# Reshaping a Nanobody Surface Against a RelE/ParE-Family Toxin

The target is a type II toxin-antitoxin system RelE/ParE family toxin from Flavobacterium.

Target sequence: MEVIWTEKAEKTYSKNYEYLVENWSLTIAEKFDEEVLKTIDIISKNPHLGLYNRDFDFSSILVVKQITLFYTVVGGKILLLLFHDNRQKEVKDLF

Starting nanobody, with both chains numbered sequentially from their first residue: QVQLQESGGGLVQPGGSLRLSCAASGTSYRSPRMGWYRQAPGKERELVASIFRSGKAYYAESVEGRFTISRDNVKNTLYLQMNSLKPEDTAMYYCRDFLSRSWGQGTQVTVSS

Predicted complex (target, then binder):
Amino acid sequence: MEVIWTEKAEKTYSKNYEYLVENWSLTIAEKFDEEVLKTIDIISKNPHLGLYNRDFDFSSILVVKQITLFYTVVGGKILLLLFHDNRQKEVKDLF
Amino acid sequence: QVQLQESGGGLVQPGGSLRLSCAASGTSYRSPRMGWYRQAPGKERELVASIFRSGKAYYAESVEGRFTISRDNVKNTLYLQMNSLKPEDTAMYYCRDFLSRSWGQGTQVTVSS
Repeated sequence: MEVIWTEKAEKTYSKNYEYLVENWSLTIAEKFDEEVLKTIDIISKNPHLGLYNRDFDFSSILVVKQITLFYTVVGGKILLLLFHDNRQKEVKDLF
Repeated sequence: QVQLQESGGGLVQPGGSLRLSCAASGTSYRSPRMGWYRQAPGKERELVASIFRSGKAYYAESVEGRFTISRDNVKNTLYLQMNSLKPEDTAMYYCRDFLSRSWGQGTQVTVSS
């Protein structure tokens, strides 16, 4: 299934990656990247694995402990909505 | 889908310079991030530098101050200017778009006396 990045998804991904590089390390930021790609691969093959919210018509899935990806399925495509920071906490909470 | 082609590698003496290029086609213009990676024989592949679509860049500690990453969003081209090259920079260099799942063939950089 094709995956489309919204502008908000791009900006929130970038903000989370930058936070990790600046406050932790490039190595930790790269581990976050690996988890993002893995999560996108999972939902591209099985978009129903996310937690569906019927009130707002979106799905969510954890990327790492601190970061949740919100997405929706529109016209047979996956639309990435945002990468939400669940809490602004210690590196140990990411893994 | 994204197609990537690296070029600009070669043999250079210590202290020399090289400029690597990566031509990207497909959706790479919209990619939030691109990067250069390298792999020396018998070692793990490592991130060398990355750059956001905004132009903000990050570098591995081992290359900071010597290497400069840049991107041309109009031409969909990624560059790595490598100065003050050391023998430990010898590796196969790969460019990667964040959205790509595959690696290209890479371009060999060899720094030897």

The structures and the direction of every change in binding described here were computed, and none has been confirmed by measurement.

## The aromatic at position 52 of CDR2

The first variant carried a single edit, Phe52Trp. In the parent sequence, which was still the starting nanobody, Phe52 lay in CDR2 and packed against the target's Tyr13, Ser14, Tyr17 and Glu18, or more exactly against the last three of these: Ser14, Tyr17 and Glu18. Under Phe52Trp, predicted affinity for the target went down. The model could not settle on a position for the new indole, so its contacts are unknown. Tryptophan is bulkier than phenylalanine, and the site may not have had room for it. Phe52 stayed.

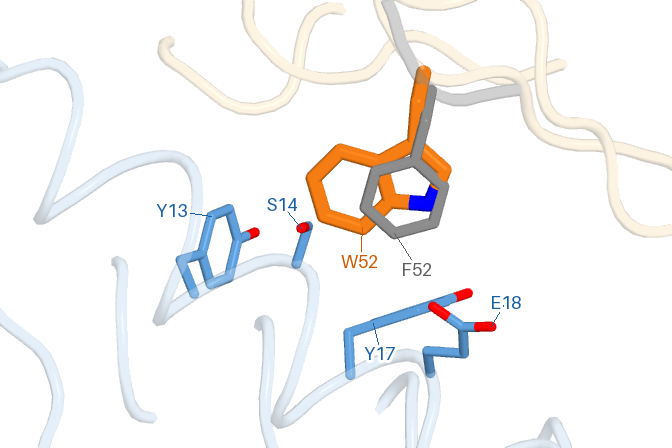
Binder edit Phe52Trp, with the old side chain in gray, the new one in orange and target residues Tyr13, Ser14, Tyr17 and Glu18 in blue. These views use one predicted model apiece and draw its polar contacts as dashes; the text counts only contacts that most of the models share.

## CDR1 and the neighboring stretch of CDR3

The next variant combined Pro32Phe/Arg33Lys/Leu99Lys. In CDR1, Pro32 packed on the target's Glu10 and Tyr13, while Arg33 hydrogen-bonded to Tyr13, packed on Tyr17 and formed salt bridges with Glu30 and Asp33. In CDR3, Leu99 packed on Trp5. Swapped into the parent sequence, the triple change was predicted to boost binding to the target. Phe32 reached Trp5 as well as Glu10 and Tyr13. Lys33 kept its bond to Tyr13 and its salt bridge with Asp33 but lost the one with Glu30. Lys99 still packed on Trp5 and added a salt bridge with Glu10. A larger aromatic surface and a new charge pair plausibly helped, though the three edits were not separated. All three were carried forward.

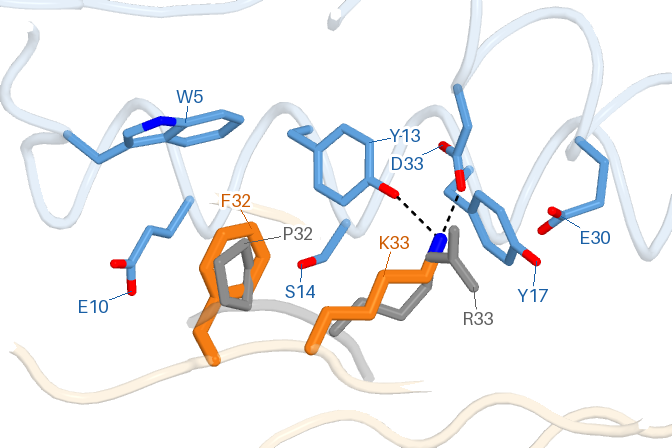
Binder edits Pro32Phe and Arg33Lys beside target residues Trp5, Glu10, Tyr13, Ser14, Tyr17, Glu30 and Asp33.

## Position 58, at the far end of CDR2

Tyr58Val came next. Tyr58 packed on the target's Tyr17 and Val21. Checked in silico, Tyr58Val looked like a wash. Val58 kept Val21 but not Tyr17, and the binder's Phe52 let go of Tyr13, while the framework residue Tyr37 gained packing on Glu30. These small losses and gains may have offset one another. The parent sequence was unchanged and kept Tyr58.

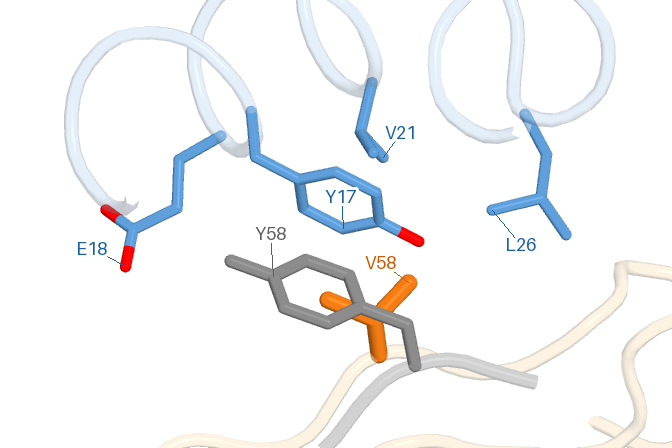
Binder edit Tyr58Val near target residues Tyr17, Glu18, Val21 and Leu26.

## CDR1 revisited

Phe32Lys/Lys33His altered two adjacent CDR1 residues. Phe32 packed on the target's Trp5, Glu10 and Tyr13; Lys33 bonded to Tyr13, packed on Tyr13 and Tyr17, and paired with Asp33. For the Phe32Lys/Lys33His variant, the predicted strength of binding shrank drastically. Neither new side chain could be placed with confidence. The likely cost was the loss of an aromatic group at 32 and of a dependable positive charge at 33, since histidine is often neutral, but the pair was tested only together. Phe32 and Lys33 remained.

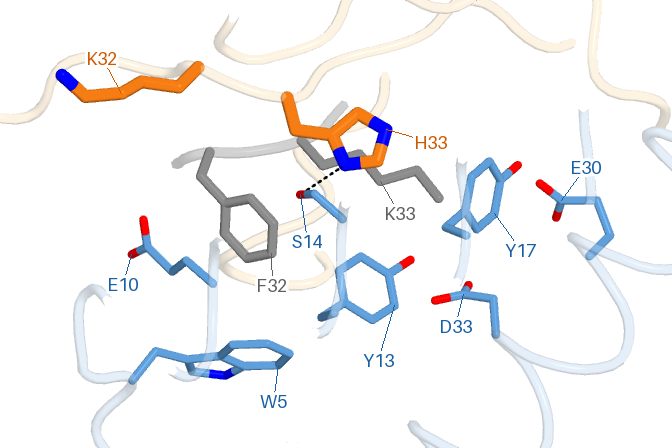
Binder edits Phe32Lys and Lys33His facing target residues Trp5, Glu10, Tyr13, Ser14, Tyr17, Glu30 and Asp33.

## The hydrophobic core of CDR3

Phe98Leu/Lys99Arg moved attention to CDR3. Phe98 packed on the target's Trp5, Tyr13, Asp33, Val36 and Leu37, and Lys99 packed on Trp5 and paired with Glu10. Under Phe98Leu/Lys99Arg, predicted affinity for the target held steady. Leu98 kept Trp5, Tyr13 and Leu37 but gave up Asp33 and Val36. Arg99 reproduced the lysine's contacts, as expected from its matching charge. The binder's Arg101 also gained packing on Asp41. Neither edit was adopted.

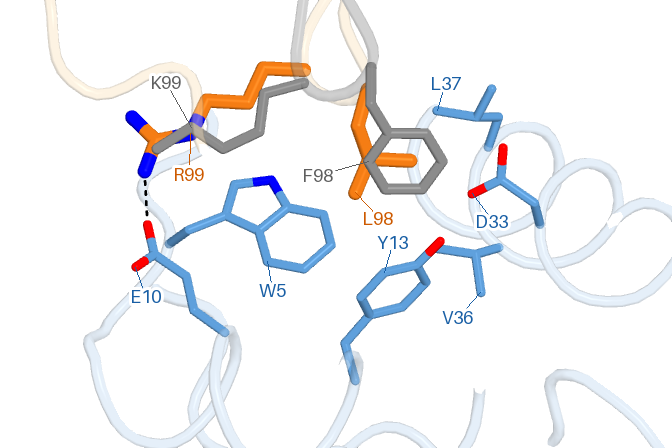
Binder edits Phe98Leu and Lys99Arg among target residues Trp5, Glu10, Tyr13, Asp33, Val36 and Leu37.

Phe98Leu was then made alone, in the same parent sequence and from the same phenylalanine contacts. Swapped in by itself, Phe98Leu was predicted to boost binding to the target. Leu98 again packed on Trp5, Tyr13 and Leu37, and Tyr58 gained packing on the target's Leu26. The smaller side chain may have let the surrounding residues settle better. Set beside the previous variant, this result suggests that Arg99 cancelled the benefit, although the contacts do not show why. Leu98 was carried forward, with Lys99 retained.

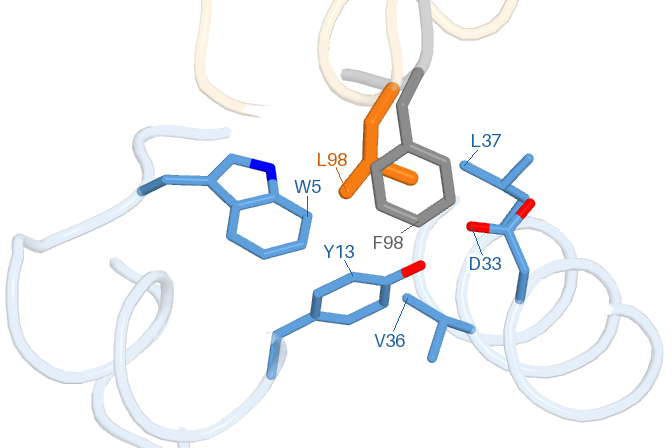
Binder edit Phe98Leu with target residues Trp5, Tyr13, Asp33, Val36 and Leu37.

Ala57Ile/Arg96Met paired a CDR2 edit with a CDR3 edit. Ala57 had no steady contact with the target, and Arg96 only grazed Leu37. Checked in silico, Ala57Ile/Arg96Met looked like a binder upgrade. Ile57 still made no steady contact, but Met96 packed on Leu37. Elsewhere, Tyr37 packed on Glu30, Lys56 formed a salt bridge with Glu18, and the backbone of Lys99 hydrogen-bonded to Trp5. Replacing a charged side chain with a nonpolar one beside a leucine is a reasonable explanation, but Ile57 may also have contributed. Both edits joined the parent sequence.

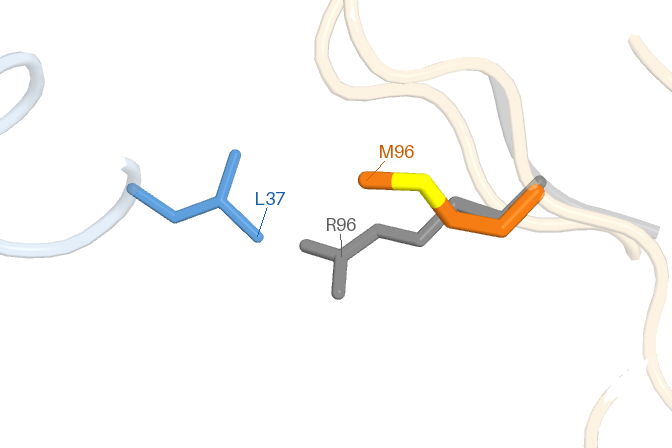
Binder edit Arg96Met next to target residue Leu37.

## The floor of CDR2

Ser50Phe/Phe52Leu changed two nearby CDR2 residues. Ser50 came close to the target's Tyr17 without settling against it, while Phe52 now packed on Tyr13, Ser14 and Tyr17. For the Ser50Phe/Phe52Leu variant, the predicted strength of binding shrank greatly. Phe50 packed on Tyr17, but Leu52 touched only Glu18, and Tyr58 lost its packing on Tyr17 and Leu26. A new salt bridge from Lys56 to Glu22 did not make up the difference. Crowding from the larger residue at 50 may have displaced its neighbors. The parent sequence kept Ser50 and Phe52.

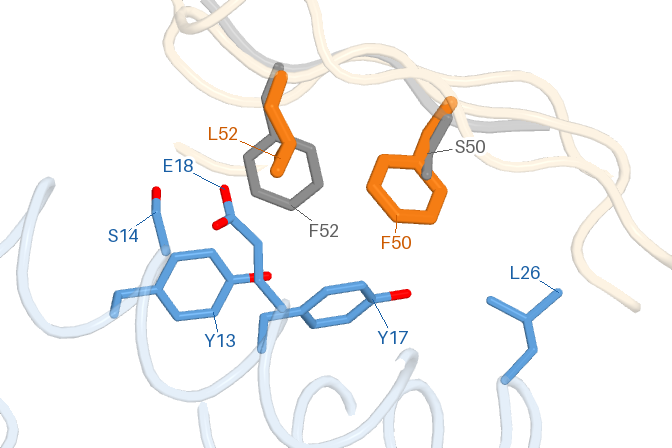
Binder edits Ser50Phe and Phe52Leu by target residues Tyr13, Ser14, Tyr17, Glu18 and Leu26.

## Charged residues in CDR1 and CDR3

Lys33Arg/Met96Thr/Lys99Arg touched three established contacts. Lys33 bonded to the target's Tyr13, packed on Tyr13 and Tyr17, and paired with Glu30 and Asp33. Met96 packed on Leu37. Lys99 packed on Trp5, bonded to it through its backbone, and paired with Glu10. Under this triple edit, predicted affinity for the target went down steeply. Arg33 kept both salt bridges but bonded to Tyr17 instead of Tyr13. Thr96 lost steady contact, and Arg99 kept only Glu10. The charges survived while nonpolar packing was lost, which may explain the decline. None of the three edits was kept.

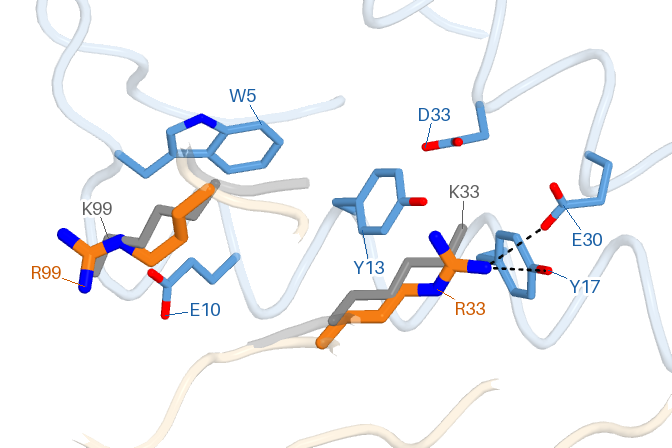
Binder edits Lys33Arg and Lys99Arg around target residues Trp5, Glu10, Tyr13, Tyr17, Glu30 and Asp33.

## Position 52 and its surroundings

Phe52Trp/Ser54Asp returned to CDR2. Phe52 packed on the target's Tyr13, Ser14 and Tyr17, and Ser54 had no steady contact. Swapped into the parent sequence, the pair was predicted to impair binding to the target. Trp52 kept all three of the phenylalanine's contacts and Asp54 made none, but Lys33 lost its bond to Tyr13 and its packing on Tyr13 and Tyr17. The bulkier ring may have disturbed that lysine. Both original residues stayed.

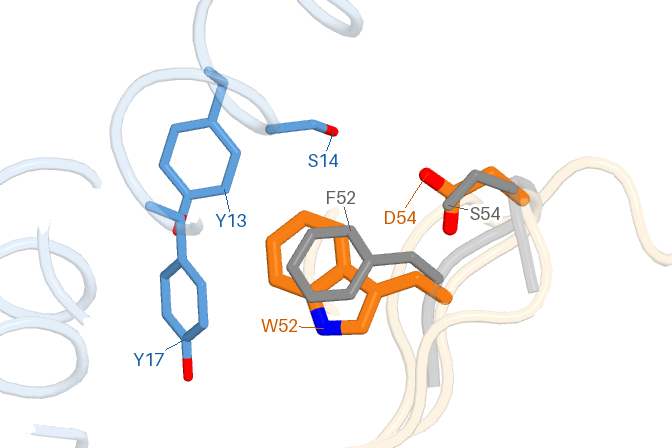
Binder edits Phe52Trp and Ser54Asp near target residues Tyr13, Ser14 and Tyr17.

Phe52Trp was also made alone in this parent sequence, replacing the same three phenylalanine contacts. Checked in silico, Phe52Trp looked like a binder downgrade. Trp52 was again well placed on Tyr13, Ser14 and Tyr17, and Lys33 suffered the same losses. The tryptophan was therefore enough to produce the decline without Asp54. Phe52 was retained.

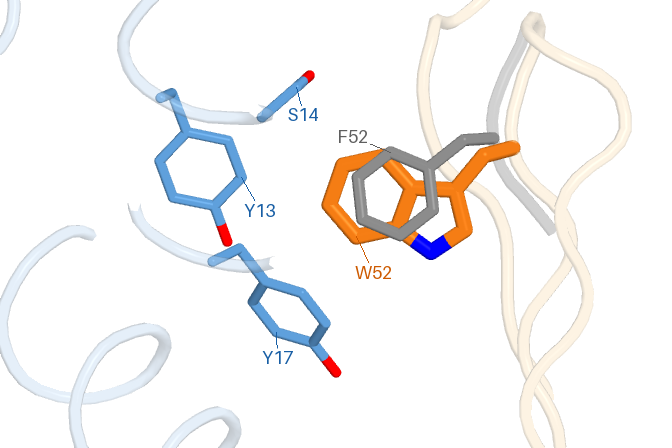
Binder edit Phe52Trp against target residues Tyr13, Ser14 and Tyr17.

Ser28Thr/Arg30Ser/Phe52Trp added two CDR1 edits at positions with no steady target contact; Phe52 packed as before. For this variant, the predicted strength of binding shrank. Thr28 and Ser30 made no steady contact either, and the pattern around Trp52 and Lys33 was repeated. The tryptophan is the likeliest cause, given its effect alone. The parent sequence did not change.

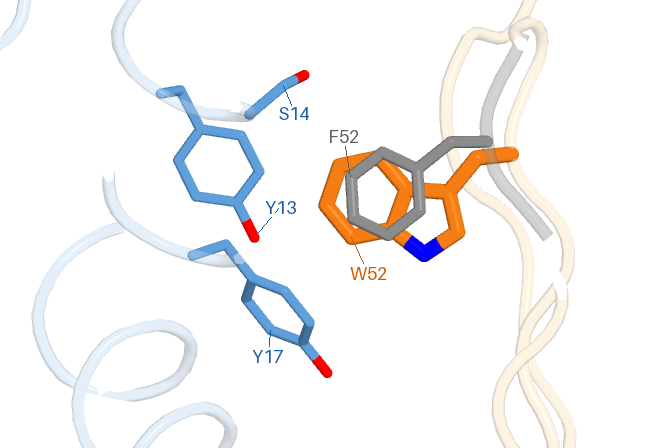
Binder edit Phe52Trp, from the variant with Ser28Thr and Arg30Ser, at target residues Tyr13, Ser14 and Tyr17.

Phe52Leu/Arg101Lys tried an aliphatic residue at 52 and a change in CDR3. Phe52 had its usual three contacts, and Arg101 packed on the target's Leu37 and Ile40. Under Phe52Leu/Arg101Lys, predicted affinity for the target went down. Leu52 packed on Tyr17 and Glu18, losing Tyr13 and Ser14. Lys101 kept Leu37, lost Ile40 and paired with Asp41. Lys33 lost its bond to Tyr13, and Met96 its packing on Leu37. Leucine offers no aromatic ring to the tyrosines, a plausible part of the cost, but the two edits were not separated. Neither was kept.

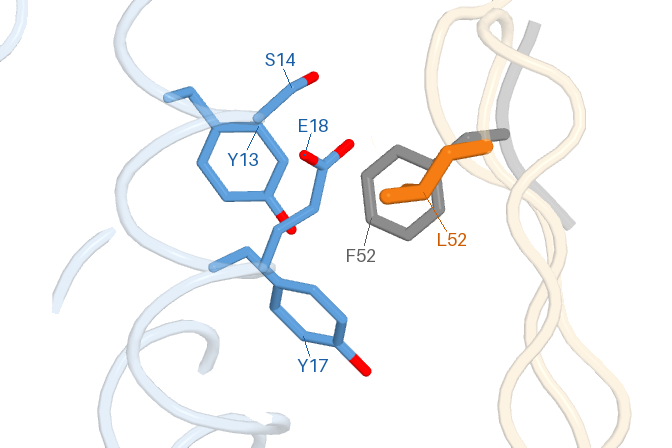
Binder edit Phe52Leu beside target residues Tyr13, Ser14, Tyr17 and Glu18.

Phe52Tyr made the smallest change at this position, adding one hydroxyl to the ring that packed on Tyr13, Ser14 and Tyr17. Swapped into the parent sequence, Phe52Tyr was predicted to impair binding to the target severely. Tyr52 held the same three contacts, while Lys33 lost packing on Tyr17 and Met96 lost Leu37. A polar group in a packed site may be unfavorable, but the contacts do not account for so large a drop. Phe52 stayed.

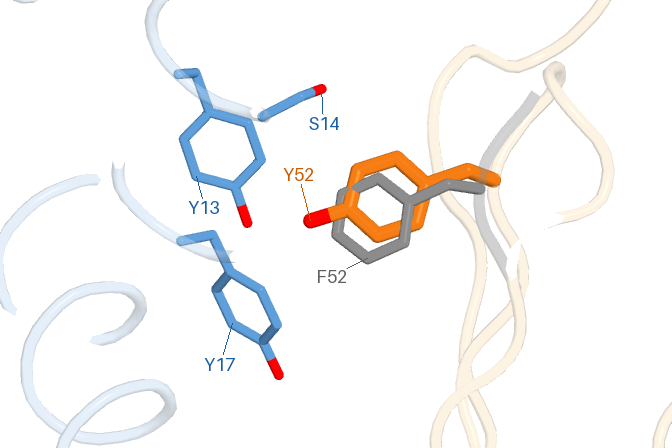
Binder edit Phe52Tyr with target residues Tyr13, Ser14 and Tyr17.

Phe52Trp/Tyr58Val/Met96Arg changed three contact residues. Besides the contacts of Phe52, Tyr58 packed on the target's Tyr17, Val21 and Leu26, and Met96 on Leu37. Checked in silico, the combination looked like a binder downgrade. Trp52 kept its contacts and Arg96 still packed on Leu37, but Val58 held only Leu26. Phe32 lost Trp5, Lys33 lost Tyr17, and Tyr37 lost its packing on Glu30. Reduced nonpolar contact is a likely factor, though the shares of the three edits are unknown. All were dropped.

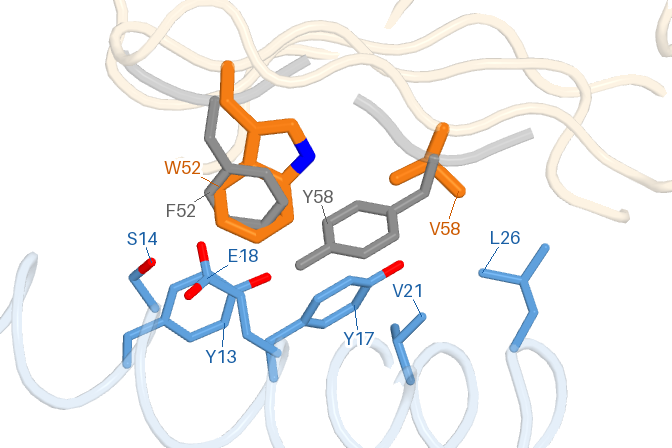
Binder edits Phe52Trp and Tyr58Val among target residues Tyr13, Ser14, Tyr17, Glu18, Val21 and Leu26.

## Position 58 in the altered surface

Tyr58Val was then made alone, removing a ring that packed on Tyr17, Val21 and Leu26. For the Tyr58Val variant, the predicted strength of binding shrank. Val58 merely skimmed Tyr17 and Leu26, Phe52 lost Tyr13, and Leu98 lost Trp5. Lys56 exchanged its salt bridge with Glu18 for one with Glu22. The same edit had been neutral earlier, when Tyr58 did not yet pack on Leu26, so there may now have been more contact to lose. Tyr58 remained.

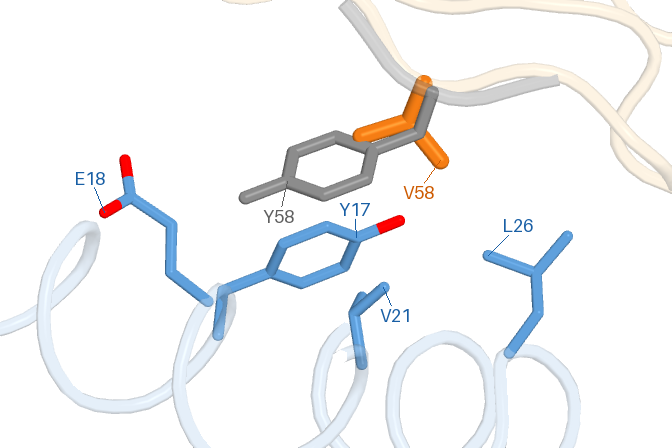
Binder edit Tyr58Val close to target residues Tyr17, Glu18, Val21 and Leu26.

Tyr29Val/Tyr58Val/Met96Arg followed. Tyr29, in CDR1, had no steady target contact; Tyr58 and Met96 packed as just described. Under this triple edit, predicted affinity for the target went down sharply. Val29 made no steady contact and Val58 again only skimmed the surface. Arg96 gave up Leu37 for a salt bridge with Asp33, and Lys99 lost its backbone bond to Trp5. The new charge pair evidently did not offset the lost packing, but the extra harm cannot be assigned to one edit. The parent sequence was kept.

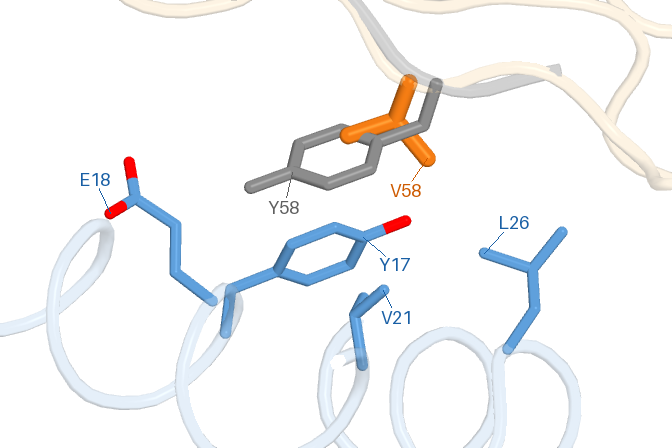
Binder edit Tyr58Val, from the variant with Tyr29Val and Met96Arg, by target residues Tyr17, Glu18, Val21 and Leu26.

## Basic residues across CDR2 and CDR3

Lys56Tyr/Lys99Met/Arg101Trp removed three positive charges. Lys56 packed on and paired with the target's Glu18; Lys99 paired with Glu10 and contacted Trp5 through both packing and a backbone bond; Arg101 packed on Leu37 and Ile40. Swapped into the parent sequence, the triple change was predicted to impair binding to the target severely. None of the new side chains settled into a confident position. Losing the positive charges opposite Glu10 and Glu18 is a likely contributor, but the edits were tested only together. All three original residues stayed.

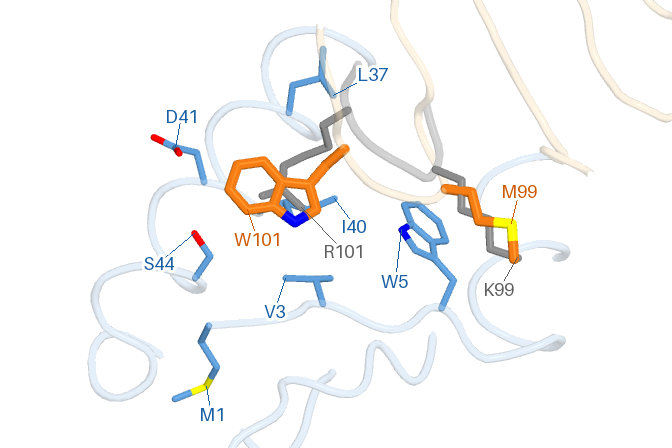
Binder edits Lys99Met and Arg101Trp near target residues Met1, Val3, Trp5, Leu37, Ile40, Asp41 and Ser44.

## The assembled interface

The best design overall was the parent sequence left after Ala57Ile/Arg96Met. It combined Pro32Phe, Arg33Lys, Ala57Ile, Arg96Met, Phe98Leu and Leu99Lys, and was predicted to bind far better than the starting nanobody.

Final nanobody: QVQLQESGGGLVQPGGSLRLSCAASGTSYRSFKMGWYRQAPGKERELVASIFRSGKIYYAESVEGRFTISRDNVKNTLYLQMNSLKPEDTAMYYCMDLKSRSWGQGTQVTVSS

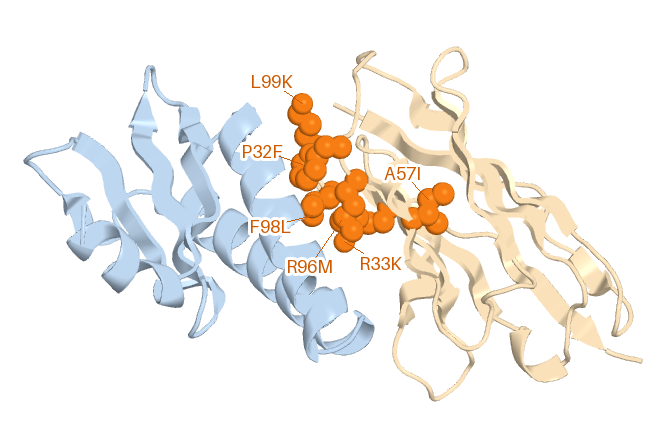
The whole final complex, with the target in pale blue, the binder in pale orange and the side chains that differ from the start as orange spheres.

## What this target wants from a binder

The predictions favor a binder that sets nonpolar side chains against the target's Trp5, Tyr13, Tyr17 and Leu37 and rings them with positive charges facing its acidic residues.

Position 52 gave the clearest lesson. Phenylalanine was favored over tryptophan, tested alone and in company, and over tyrosine; leucine also fared poorly, though only alongside other edits. Keeping the same direct contacts was not enough, because neighboring residues often shifted. At 98, leucine was favored over phenylalanine when Lys99 was kept. At 58, tyrosine became worth keeping once it also reached Leu26, whereas valine had been neutral before.

Other preferences are less certain because edits came together. An aromatic at 32 and a methionine at 96 appeared in improved designs, and variants that put a polar or charged residue at either place did worse. Lysine is the best-supported choice at 33, facing Glu30 and Asp33, and at 99, facing Glu10, where arginine seemed to be a poorer substitute. Lys56, opposite Glu18, and Arg101, along Leu37 and Ile40, are also sensible to retain.

The predictions advise against enlarging or adding polarity to the ring at 52, trading packing on Leu37 for charge, and stripping positive charge from the surface that faces Glu10 and Glu18.